The binder covers a largely helical surface of 6-carboxy-5,6,7,8-tetrahydropterin synthase, where hydrophobic side chains lie alongside several acidic ones. The binder is a 115-residue nanobody, numbered sequentially along its chain rather than by an antibody scheme. All structures and effects on binding described here are computed predictions, not measurements.

Target sequence: MSNKVLTYRLRTFINATHAVRWQGVQGVAHPHTWELILDIQPMTYPQPMKFEDIETVINDSIAVFSGEFLNTVAPFDDINPTLENFAEVLFDILTTALLKISCQLLDLSVGESPTRFINIALAQD

Starting binder: QLQLVESGGGLVQAGGSMRLSCAASRNIYLLRMGWHRQAPGKQRELVAKIFLKFIKYADSVKGRFTISRDNTKNTVYLQMNSLKVEDTAVYYCAAFDFFVGETYWGQGTQVTVSS

Each variant is built on the best design so far, called the reference, and compared with it.

## Variant 1: L30Q

Versus the reference, the L30Q variant is predicted to be a much weaker binder. Leu30, in the binder's CDR1, rests against the target's Asp92 and Thr96, and with glutamine there the binder cannot be placed reliably. A polar amide may be a poor substitute for leucine's nonpolar surface against this helix.

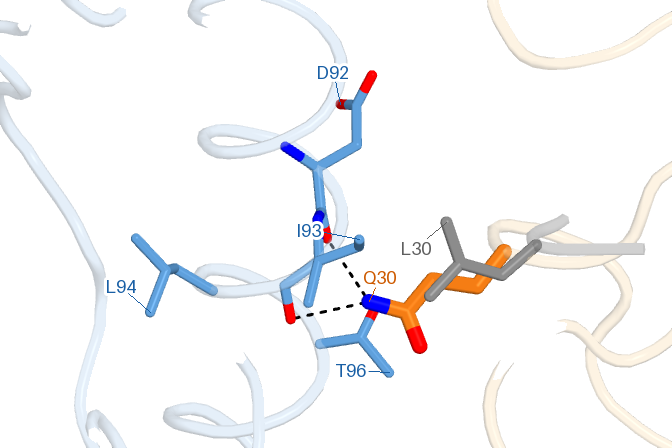
L30Q is shown with the old side chain in gray, the new one in orange, and target residues Asp92, Ile93, Leu94 and Thr96 in blue. The close-ups each come from a single predicted structure, whose polar contacts are dashed; some don't hold up in repeat predictions, and the text doesn't count them.

## Variant 2: F51D

Under F51D, predicted binding is severely impaired. The binder's Phe51, in CDR2, sits on a hydrophobic patch formed by target Pro75, Ile79 and Val89. Aspartate yields no dependable complex, probably because it removes the ring and brings a charge to a nonpolar surface.

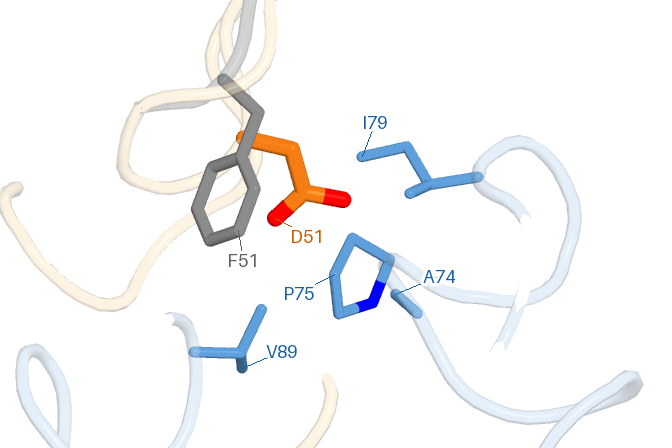
F51D is shown with target Ala74, Pro75, Ile79 and Val89.

## Variant 3: L30S

With L30S in place, the binder is expected to fall far short of the reference. Its position becomes uncertain, and serine is probably too small and polar to replace leucine against target Asp92 and Thr96. Together with glutamine, this suggests that position 30 needs nonpolar bulk.

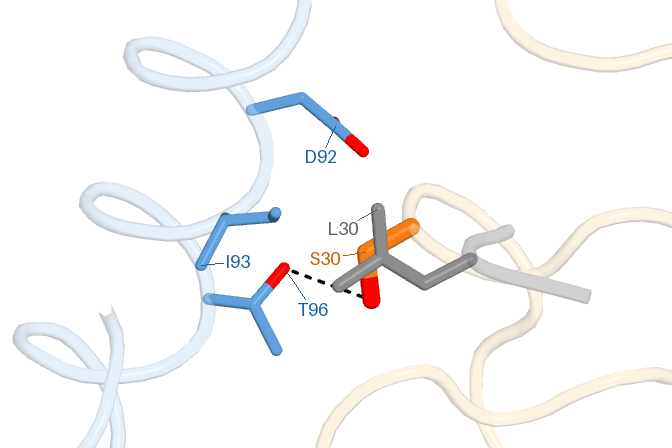
L30S is shown beside target Asp92, Ile93 and Thr96.

## Variant 4: Y29L

Relative to the reference, Y29L makes the nanobody a far poorer binder in the prediction. Tyr29 in CDR1 both leans on target Asp92 and hydrogen-bonds to it. Leucine has neither the ring nor the hydroxyl, which may be why no clear binding mode emerges.

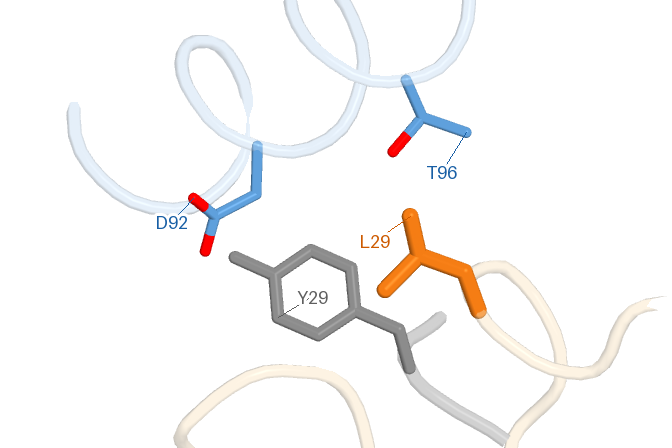
Y29L is shown near target Asp92 and Thr96.

## Variant 5: F54W

For F54W, the computed verdict is stabilizing for binding. Phe54 in CDR2 touches target Ile79 and Asn85, while tryptophan keeps both and also reaches Val89. The larger ring plausibly covers more of the hydrophobic patch. This variant becomes the reference.

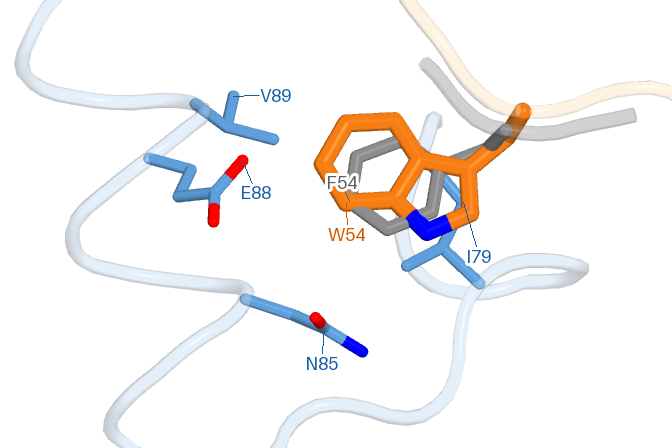
F54W is shown with target Ile79, Asn85, Glu88 and Val89.

## Variant 6: K49R

Of the reference and the K49R variant, the better predicted binder is the reference. Either side chain at this CDR2 position forms a salt bridge with target Asp78. The variant even adds contacts, from binder Trp54 to target Glu88 and from binder Phe99 to target Ser61, so the contacts do not explain the decline. Lys49 stays.

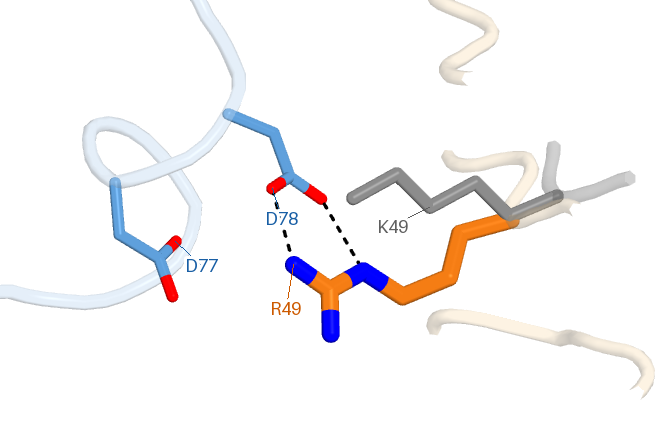
K49R is shown next to target Asp77 and Asp78.

## Variant 7: F51I

Against the reference, the F51I variant is expected to bind much more weakly. Isoleucine replaces the ring that lies on target Pro75, Ile79 and Val89, and the modelled complex becomes unreliable. Hydrophobicity alone seems insufficient, perhaps because a short, branched side chain cannot cover the same area.

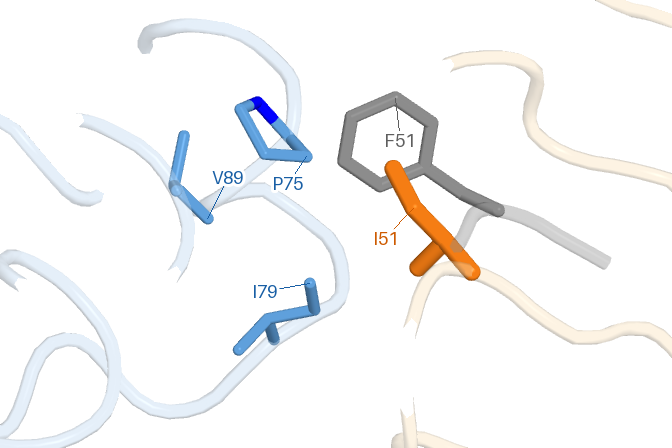
F51I is shown with target Pro75, Ile79 and Val89.

## Variant 8: L52H+K56Y

Under L52H+K56Y, modelled binding is greatly impaired. In the reference's CDR2, Leu52 touches target Asp92 and Lys56 forms a salt bridge with target Asp78. The variant has no well-defined placement. Added polarity at 52 or lost charge at 56 could be responsible, but the two are not separated.

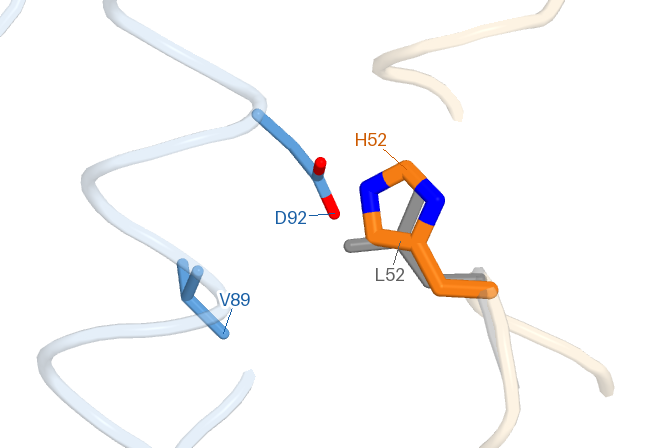
L52H is shown beside target Val89 and Asp92.

## Variant 9: K53R+F96Y

With K53R+F96Y in place, the binder is predicted to outperform the reference. In CDR2, Arg53 keeps lysine's salt bridge to target Glu88, lies against that residue and adds a hydrogen bond to target Asn85. In CDR3, Tyr96 touches target Ala74 just as phenylalanine does. Binder Trp54 also gains contact with target Glu88.

Arginine's broad guanidinium group can engage neighbouring polar residues at once, which offers one explanation, though neither mutation can be credited alone. Both are carried forward with Trp54.

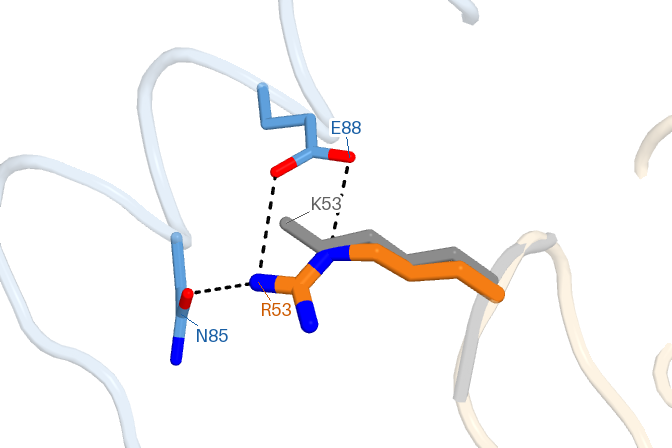
K53R is shown with target Asn85 and Glu88.

## Variant 10: W54F

Relative to the new reference, W54F gives a far poorer predicted binder. The binder's Trp54 spans target Ile79, Asn85, Glu88 and Val89, whereas phenylalanine keeps only Ile79 and Asn85. This lone reversion supports the idea that the indole's extra reach matters.

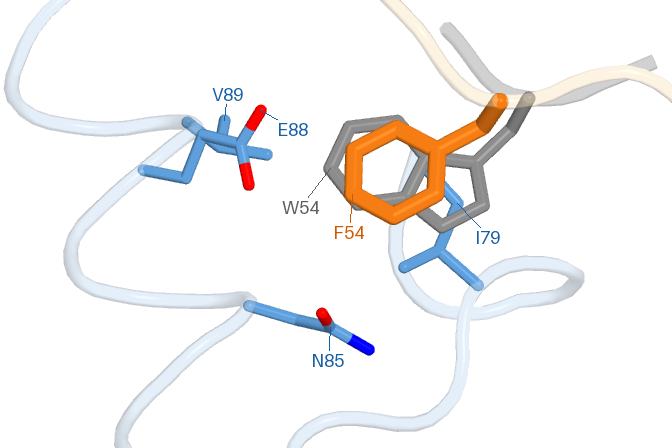
W54F is shown against target Ile79, Asn85, Glu88 and Val89.

## Variant 11: F51Y+L52I

The F51Y+L52I pair is computed to be strongly destabilizing for binding. Binder Phe51 lies on target Pro75, Ile79 and Val89, and binder Leu52 on target Val89 and Asp92. With both changed, no trustworthy arrangement is found. A hydroxyl may suit the nonpolar patch poorly, or isoleucine's branching may disturb the fit.

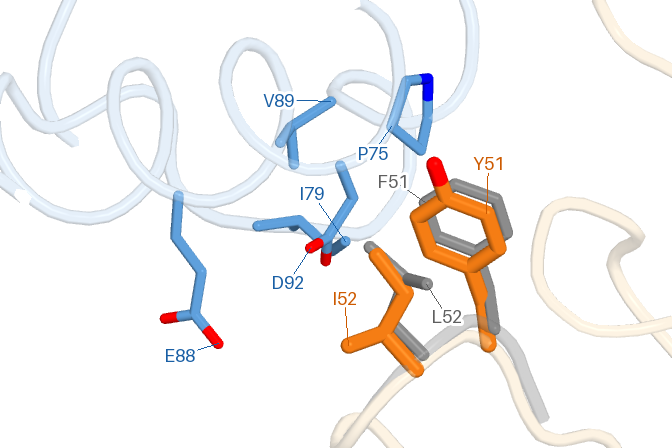
F51Y+L52I is shown with target Pro75, Ile79, Glu88, Val89 and Asp92.

## Variant 12: F51L

Between the reference and the F51L variant, the prediction favors the reference by a wide margin. Without the ring on target Pro75, Ile79 and Val89, the binder's placement is again in doubt. Leucine fares like isoleucine, which points to a need for a flat aromatic face.

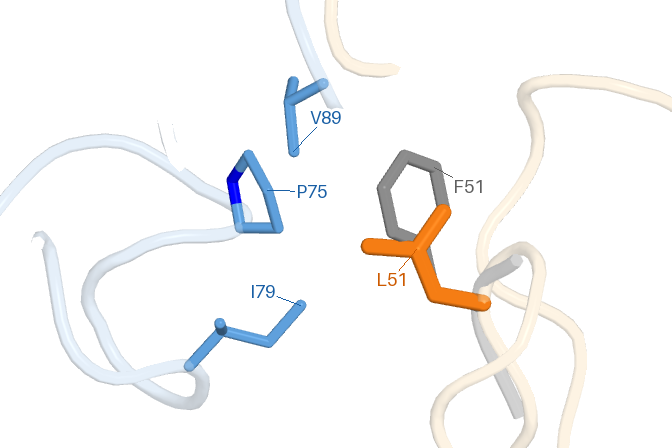
F51L is shown near target Pro75, Ile79 and Val89.

## Variant 13: L52R

Versus the reference, the L52R variant is modelled as much the weaker binder. The binder's Leu52 meets target Val89 and Asp92, and arginine leaves the complex unresolved. Although acidic target residues are close by, this position appears to need compact nonpolar packing more than a positive charge.

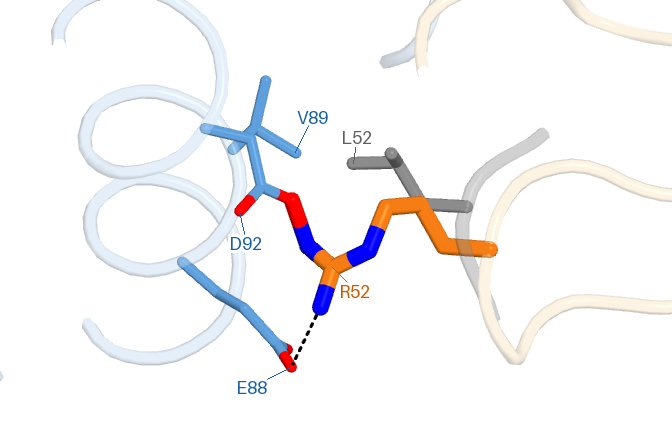
L52R is shown with target Glu88, Val89 and Asp92.

## Variant 14: R53K+W54F

Under R53K+W54F, expected binding drops sharply. Binder Lys53 keeps the salt bridge to target Glu88 but loses the packing against it and the hydrogen bond to target Asn85. Binder Phe54 no longer reaches target Glu88 or Val89. Since W54F alone is already very costly, the share due to R53K is unclear.

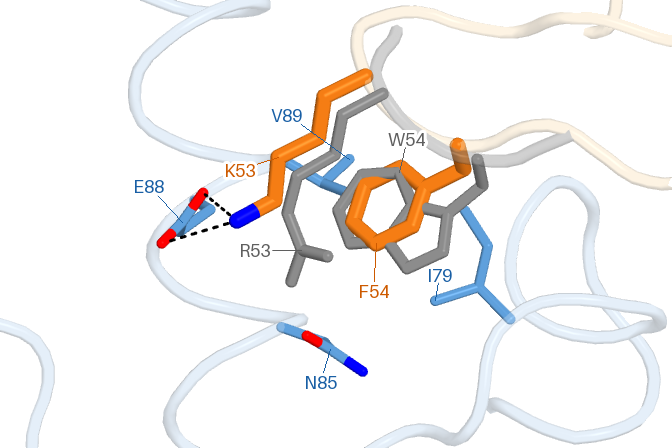
R53K+W54F is shown with target Ile79, Asn85, Glu88 and Val89.

## Variant 15: F51W+W54F

With F51W+W54F in place, the binder is predicted to trail the reference by a long way. The two binder rings share target Ile79 and Val89 in the reference, and swapping them gives no credible complex. Tryptophan may be too large at 51, but W54F could account for the decline by itself.

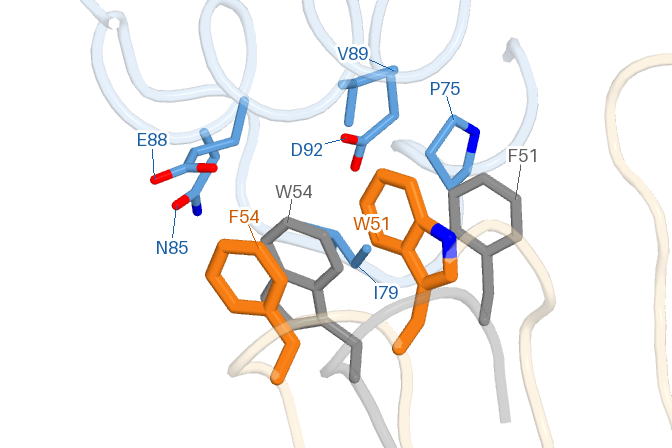
F51W+W54F is shown with target Pro75, Ile79, Asn85, Glu88, Val89 and Asp92.

## Variant 16: R53K+W54Y

Relative to the reference, R53K+W54Y is computed to make a much poorer binder. Binder Arg53 and Trp54 both engage target Asn85 and Glu88, and the variant's structure is too uncertain to show what remains. Tyrosine may lack the indole's reach, though its effect is mixed with that of lysine.

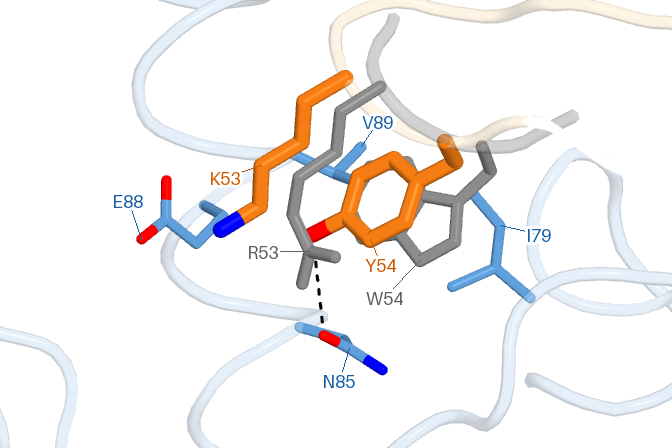
R53K+W54Y is shown beside target Ile79, Asn85, Glu88 and Val89.

## Variant 17: F98M

For F98M, the predicted effect on binding is stabilizing. Phe98 in CDR3 touches target Ala74, Pro75 and Ile93, while methionine keeps the first two and trades Ile93 for Phe65. Binder Lys49 also gains packing against target Asp78. A flexible side chain may follow this hydrophobic surface better than a rigid ring does. The mutation is kept.

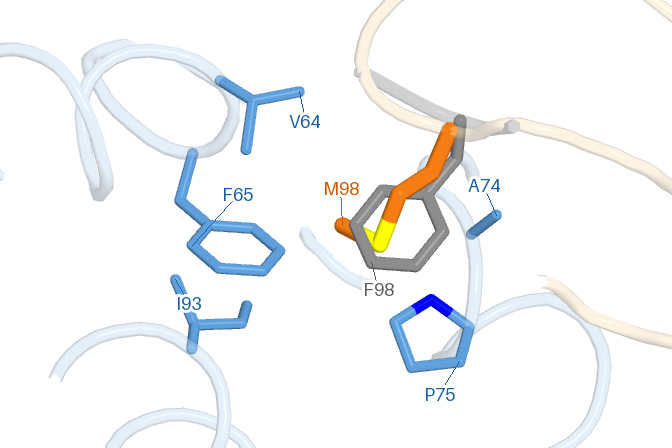
F98M is shown with target Val64, Phe65, Ala74, Pro75 and Ile93.

## The resulting design

The best design overall carries K53R+F54W+F96Y+F98M. It is predicted to bind far better than the starting binder, and its interface is modelled with confidence.

Final binder: QLQLVESGGGLVQAGGSMRLSCAASRNIYLLRMGWHRQAPGKQRELVAKIFLRWIKYADSVKGRFTISRDNTKNTVYLQMNSLKVEDTAVYYCAAYDMFVGETYWGQGTQVTVSS

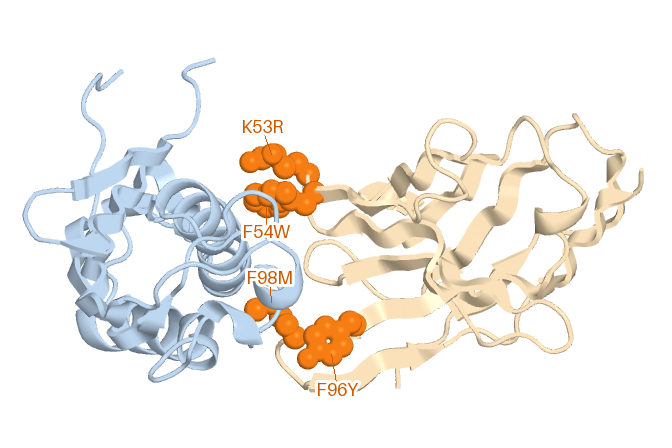
The whole final complex is shown with the target in pale blue, the binder in pale orange, and side chains that differ from the start as orange spheres.

## What this target wants

The predictions favor close hydrophobic coverage of target Pro75, Ile79 and Val89 by CDR2, with phenylalanine at binder position 51, leucine at 52 and tryptophan at 54. In CDR1, they favor Tyr29 for its hydrogen bond to target Asp92, and nonpolar Leu30 against the same helix. In CDR3, flexible Met98 is preferred to phenylalanine, while Tyr96 and Phe99 cover target Ala74 and Ile93 respectively.

Basic binder residues meet the target's acids: Arg32 pairs with Asp77 and Asp78, Lys49 with Asp78, and Arg53 with Glu88. The support for Arg53 and Tyr96 is joint, and Arg32 and Phe99 are never varied.

On the binder, the predictions argue against polar side chains at 30, leucine at 29, aliphatic or acidic side chains at 51, and a smaller ring at 54. They also disfavor arginine at 49 or 52, so a nearby acid on the target is not reason enough to introduce one.